Recognition of a dTTP/UTP pyrophosphatase by a minibinder

The target is a dTTP/UTP pyrophosphatase from Cytophagales bacteria. Its binding site combines nonpolar helix surfaces with neighboring loops, strand residues and a few charged side chains.

Target sequence: MNLAYRLILASKSPRRQKLLRSLEVDFEIRTKDVDEDFPEDLDPNLVSEFLAIKKSEAFDALAENELILTSDTTVICNGKILNKAADYNEAFGMIEMLSGKSHEVITGVCLRTSDQRITFSETTKVTFATLTTAEIDHYIKKYQPFDKAGAYGIQEWIGMIGIEKIEGDFYNVMGLPLHRLYRALLQFIQH

The starting design, a 64-residue minibinder, meets this site with its first two helices.

Starting sequence: SNFVRQMPMFFYIALRLSREQKVELHDLWTAALETPDDEEARERLRDFVLANGFTEEQLEALVN

Backbone model:
Amino acid sequence: MNLAYRLILASKSPRRQKLLRSLEVDFEIRTKDVDEDFPEDLDPNLVSEFLAIKKSEAFDALAENELILTSDTTVICNGKILNKAADYNEAFGMIEMLSGKSHEVITGVCLRTSDQRITFSETTKVTFATLTTAEIDHYIKKYQPFDKAGAYGIQEWIGMIGIEKIEGDFYNVMGLPLHRLYRALLQFIQH
Amino acid sequence: SNFVRQMPMFFYIALRLSREQKVELHDLWTAALETPDDEEARERLRDFVLANGFTEEQLEALVN
Repeated sequence: MNLAYRLILASKSPRRQKLLRSLEVDFEIRTKDVDEDFPEDLDPNLVSEFLAIKKSEAFDALAENELILTSDTTVICNGKILNKAADYNEAFGMIEMLSGKSHEVITGVCLRTSDQRITFSETTKVTFATLTTAEIDHYIKKYQPFDKAGAYGIQEWIGMIGIEKIEGDFYNVMGLPLHRLYRALLQFIQH
Repeated sequence: SNFVRQMPMFFYIALRLSREQKVELHDLWTAALETPDDEEARERLRDFVLANGFTEEQLEALVN
């Protein structure tokens, strides 16, 4: 893909960097620290897109040839957003809530140039089998999932042994909805 | 690590297995990836994958 822009990924996540690289596009990494606050009355399904936009807006005016990609991923179970767990007890409670149930992983994406903006979100439904207390305890102690929404990573032991069903874009659960992102990037190709 | 290539194949296989077989797949896969020079670990993974009705091509996607 020949982009007419310098693509900039606004993420420190090695996982998102590897995902974007798999689309065979060149990009640079540039990040800004942005608080992840959002209105308490915002529909949970809109939070990841809201935060992707907020991250994009934290950048100053863009050069004419720059295209900034920002994203955010939320985990929603029973209408409740599961943020990063602060400690063992909070992580255990989150994974207990996910155990034996379906939840949604929603990634919001914002593509912005100096004169246009494209935003979207992608939802994937994930179903865990019932997890035992011993399995939850083992995962938290060994993998320390305090840097992950919902207190788990799909690519880790608990996802590998515990997931029964995935409905939607698998890459979306890993951090970027690659199919829709590729289609959106086509709007920025050199003619 | 080729995790972008490997993870979709891992989940394609795992979702067609029982809970106990998922654990066995994880353990065999982890062992094969952690010790790439261990022919026995690789062969155990291969035997498991083929015995459960998956192909050599799917095994290649899982490990490469």

All structures, and all gains and losses in binding, are computed rather than measured. Each design is made from, and compared with, the best one so far, called the template. Mutations always refer to the binder.

H26Y replaces a second-helix histidine that rests against the target's Trp157, Met160 and Ile161. It yields a binder predicted to grip less firmly than the template. Tyrosine keeps those contacts and adds a hydrogen bond to the target's Tyr143, so the larger ring may carry a cost that the contacts do not reveal.

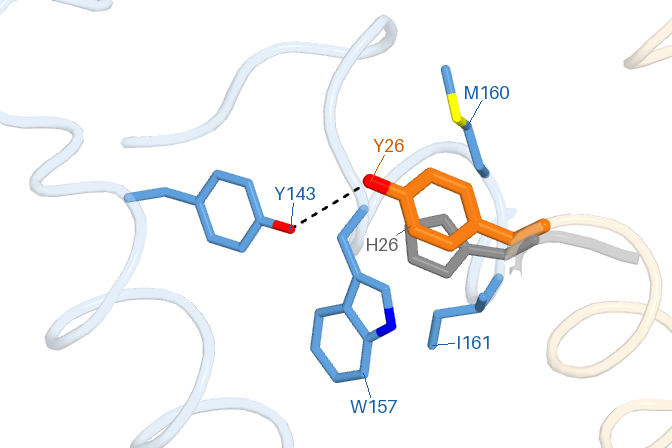
H26Y beside Tyr143, Trp157, Met160 and Ile161, with the old side chain gray, the new one orange and target residues blue. Each close-up shows one of several predicted models, with close polar atoms joined by dashes; the text follows the consensus of the predictions, so the two can differ.

Leu15, in the binder's first helix, touches the target's Ile163, Glu164 and Ile166. If L15V were made, binding would probably be compromised. Valine no longer reaches Ile166, although the binder's Arg19 gains contact with the target's Ala129. The position seems to need leucine's length and shape.

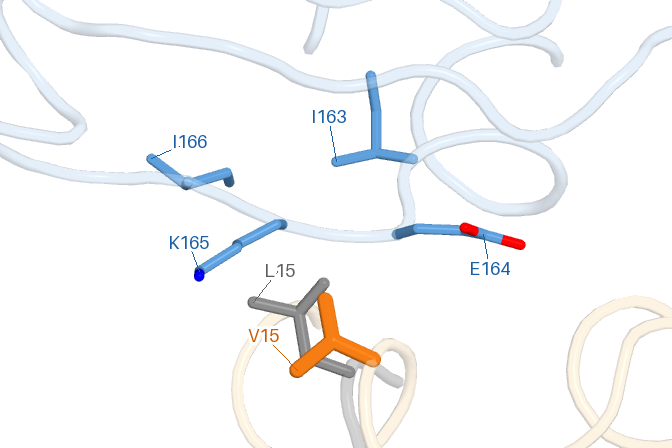
L15V with target residues Ile163, Glu164, Lys165 and Ile166.

S18P alters the loop between the two helices, where serine has no lasting contact with the target. This binder is predicted to underperform the template. Proline makes no stable contact either, but its rigid backbone might disturb the turn.

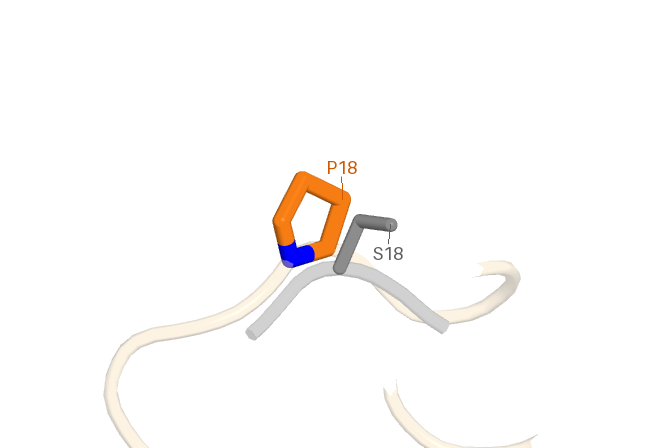
S18P, with no target residue close enough to be drawn.

H26Y/W29F pairs the tyrosine with a smaller ring in place of Trp29, a second-helix residue lying on the target's Met160. Predicted binding deteriorates sharply, and no reliable binding geometry emerges. The loss exceeds that of H26Y alone, but could reflect either W29F or the combination.

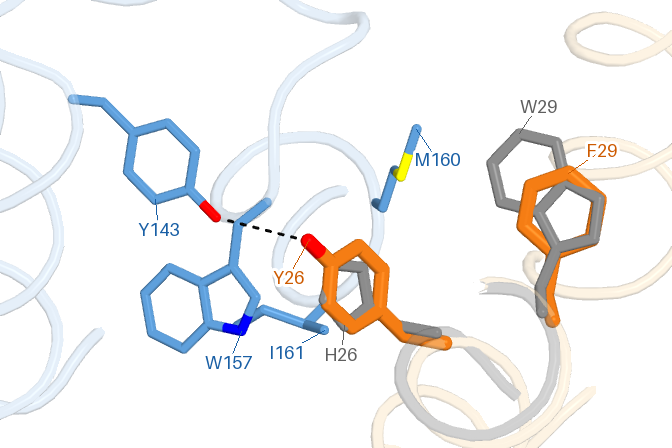
H26Y/W29F with target residues Tyr143, Trp157, Met160 and Ile161.

F11N/L15A changes Leu15 together with Phe11, a first-helix residue nestled among the target's Ile154, Gly159, Met160, Ile163, Ile166 and Phe170. The resulting binder is expected to hold far less firmly, and cannot be placed with confidence. Shrinking both side chains and making one polar probably leaves this hydrophobic patch poorly covered.

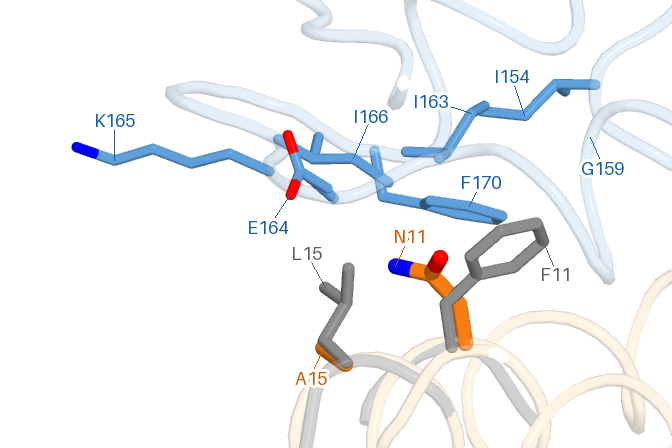
F11N/L15A overlaid on the template's pose, near target residues including Ile154, Ile163, Ile166 and Phe170.

The binder's Ser1 only grazes the target's Lys18, while Arg19, in the second helix, forms a salt bridge with the target's Glu135 and a hydrogen bond to the backbone of Thr130. With S1R/R19N, binding would probably be severely compromised. The bound arrangement becomes uncertain. Asparagine is short and uncharged, a plausible cause, though the two mutations are not separated here.

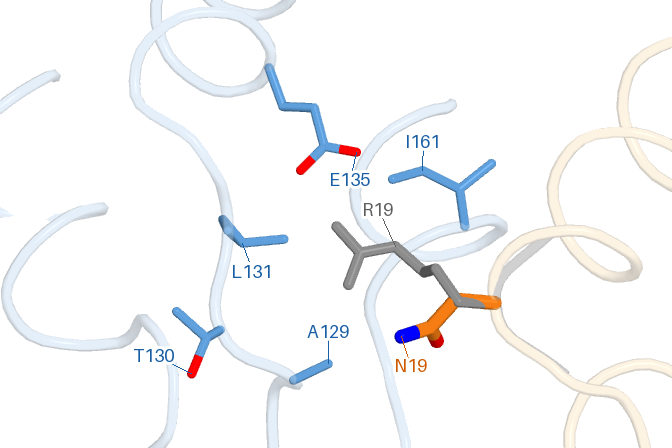
R19N overlaid on the template's pose, with target residues Ala129, Thr130, Leu131, Glu135 and Ile161.

L15A/W29F trims the side chains facing the target's Ile163, Glu164 and Ile166 in one helix and Met160 in the other. This binder falls far short of the template in predicted binding and finds no dependable position. Lost packing at position 15 would fit the valine result, but neither mutation can be blamed individually.

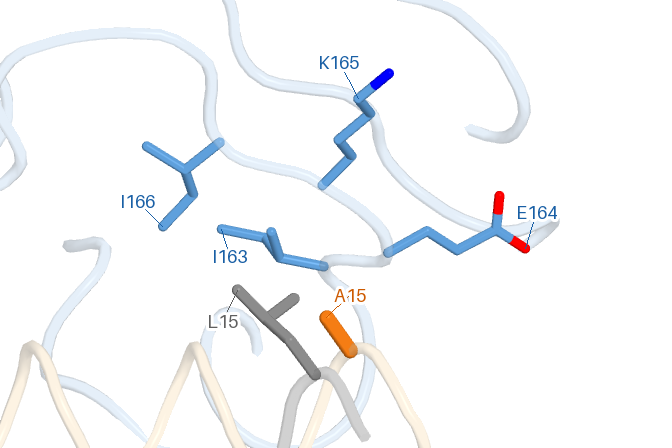
L15A with target residues Ile163, Glu164, Lys165 and Ile166.

R19L puts a nonpolar side chain in place of the arginine that engages the target's Thr130 and Glu135. Predicted binding drops steeply, with no well-defined complex. This single mutation isolates Arg19 as important, presumably because leucine supplies neither a positive charge nor a side-chain hydrogen bond donor.

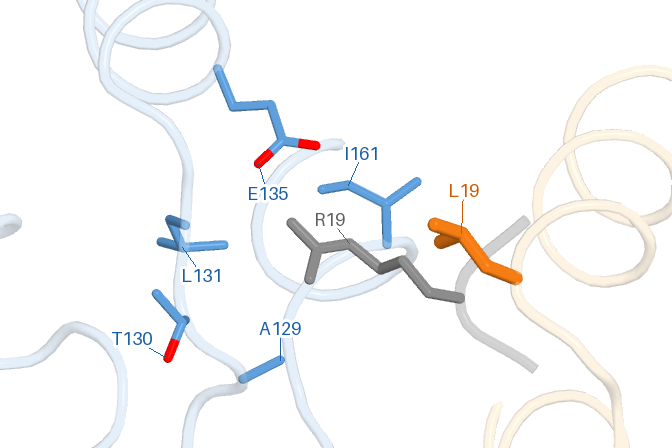
R19L with target residues Ala129, Thr130, Leu131, Glu135 and Ile161.

H26F returns to the histidine lying against the target's Trp157, Met160 and Ile161. It yields a binder with a weaker predicted grip. Phenylalanine touches the same residues, while the binder's Leu15 loses the target's Ile166. Since tyrosine also fares worse, histidine's smaller, polar ring may simply fit better.

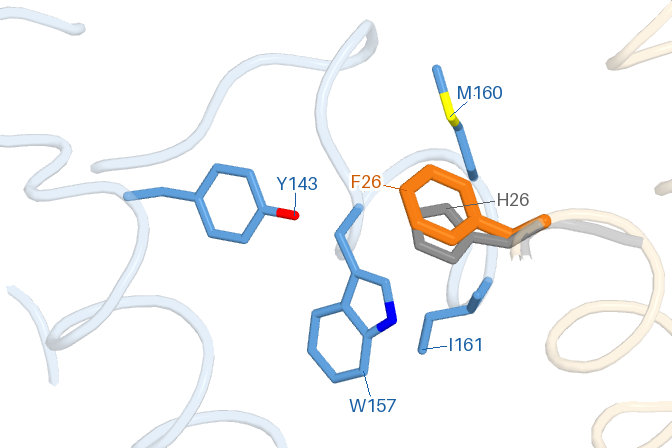
H26F with target residues Tyr143, Trp157, Met160 and Ile161.

F11A removes the ring that sits among the target's Ile154, Ile163, Phe170 and their neighbors. Binding would probably be greatly impaired, and the modelled binder has no settled placement. A methyl group is unlikely to fill the vacated space, which suggests that Phe11 is a central hydrophobic anchor.

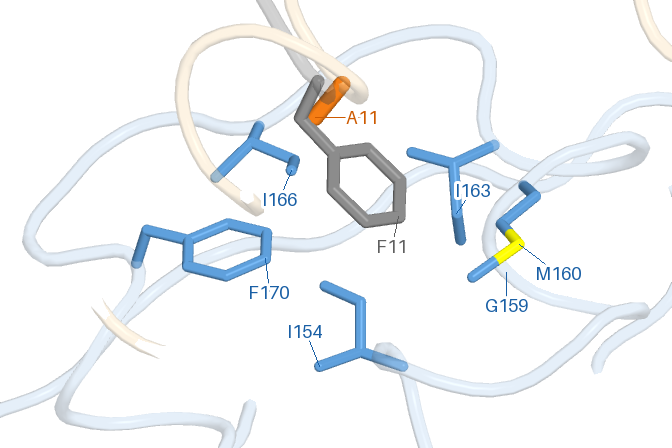
F11A with target residues Ile154, Gly159, Met160, Ile163, Ile166 and Phe170.

P8A replaces a first-helix proline that leans on the target's Phe170 and Tyr171. This binder is predicted to outbind the template by a wide margin, and it becomes the new template. Alanine touches the same two rings, so the gain may come from the backbone: it restores the amide hydrogen that proline lacks and favors a regular helix.

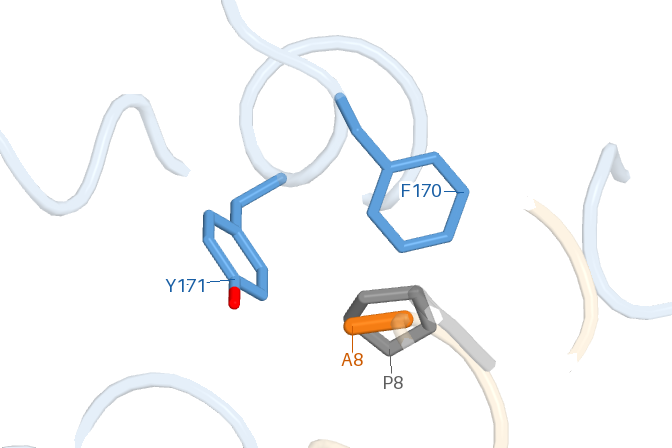
P8A with target residues Phe170 and Tyr171.

F10H/L15I changes first-helix Phe10, which lies on the target's Met160, and Leu15, which in this template touches the target's Lys165 as well as Ile163, Glu164 and Ile166. Predicted binding deteriorates markedly. Histidine still meets Met160, but isoleucine only brushes Ile163 and Glu164. The binder's Phe3 also loses the target's Gln155, and Met7 loses Phe170 and Met174. The first helix appears to sit less snugly, through either mutation or both.

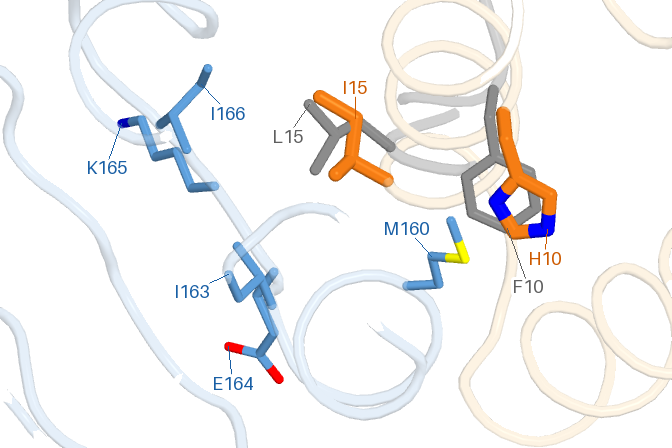
F10H/L15I with target residues Met160, Ile163, Glu164, Lys165 and Ile166.

R19P/H26F alters both the arginine paired with the target's Glu135 and the histidine beside its Trp157, Met160 and Ile161. The binder is expected to grip far more weakly, and no trustworthy complex results. Both positions have already proved sensitive, and proline probably strains the helix besides removing the salt bridge.

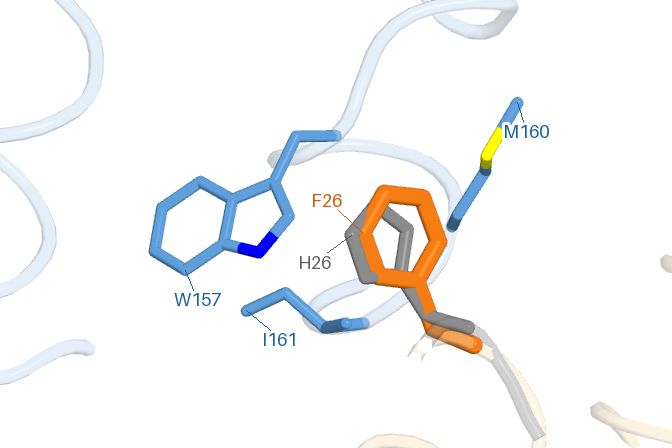
H26F with target residues Trp157, Met160 and Ile161.

F10E substitutes an acidic side chain for the phenylalanine on the target's Met160. Binding would probably suffer heavily, and the binder's location becomes unclear. A carboxylate is costly to bury against methionine. Together with the histidine-containing design, this suggests that position 10 prefers a nonpolar ring.

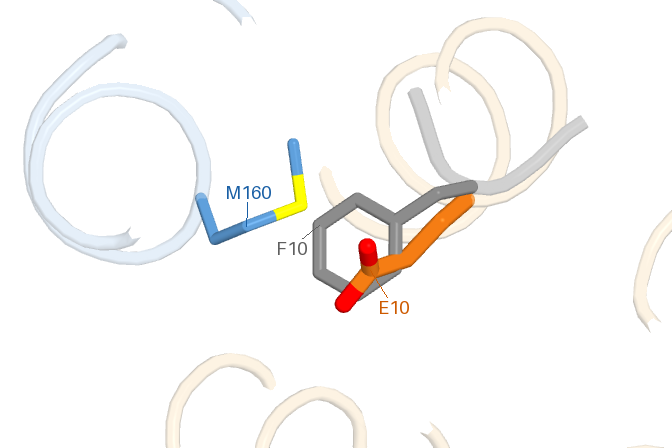
F10E beside the target's Met160.

Y12H/W29F changes first-helix Tyr12, which has no persistent target contact, and Trp29, which lies on the target's Met160. This binder is predicted to outbind the template and takes its place, with P8A retained. His12 likewise makes no lasting contact, and Phe29 still meets Met160, so the contacts do not explain the gain. Neither mutation can be credited alone, but Phe29, present in two earlier losing designs, is evidently acceptable in this setting.

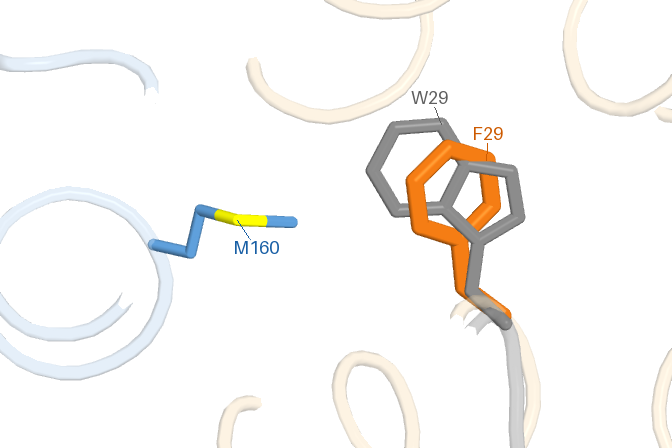
W29F beside the target's Met160.

L15M/K22R replaces the leucine spanning the target's Ile163 through Ile166 and a second-helix lysine resting on its Ile161. Predicted binding declines steeply. Met15 misses Ile166, Arg22 trades Ile161 for a salt bridge with the target's Glu164, and the binder's Phe29 loses Met160. The new ion pair apparently cannot offset the lost packing, though each mutation's share is unknown.

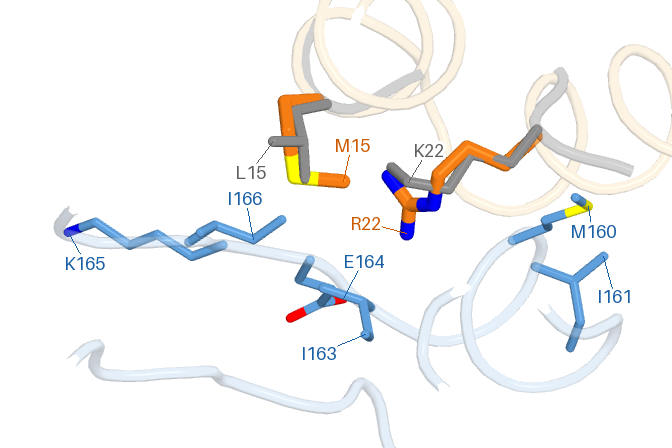
L15M/K22R with target residues Met160, Ile161, Ile163, Glu164, Lys165 and Ile166.

The best design overall is P8A/Y12H/W29F, which has a confidently modelled interface and is predicted to bind far better than the starting design.

Final sequence: SNFVRQMAMFFHIALRLSREQKVELHDLFTAALETPDDEEARERLRDFVLANGFTEEQLEALVN

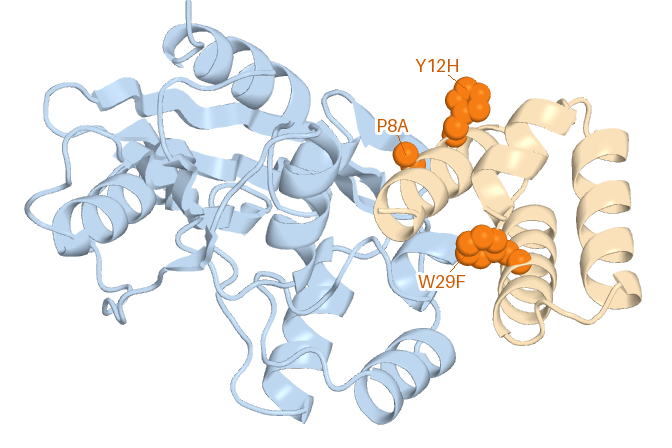
The final complex, with the target pale blue, the binder pale orange and side chains that differ from the start as orange spheres.

For this target, the predictions favor a regular, largely nonpolar first helix. The binder's Phe11 fills the patch around the target's Ile154, Ile163 and Phe170, Leu15 reaches Ile166, Phe10 covers Met160, and a small, helix-friendly Ala8 lies against Phe170 and Tyr171. The binder's Phe3, Val4 and Met7 extend this surface, though they remain untested.

In the second helix, the predictions favor a long, positive Arg19 for the target's Glu135 and Thr130 backbone, and a compact His26 beside Trp157, Met160 and Ile161. The binder's Lys22 and Val23 flank Ile161, and Phe29, adopted together with His12, rests on Met160. The predictions argue against proline at binder positions 8 and 18, charge at 10, small side chains at 11, neutral ones at 19, larger rings at 26 and replacements for Leu15 that miss the target's Ile166. An added hydrogen bond or salt bridge does not by itself ensure better predicted binding.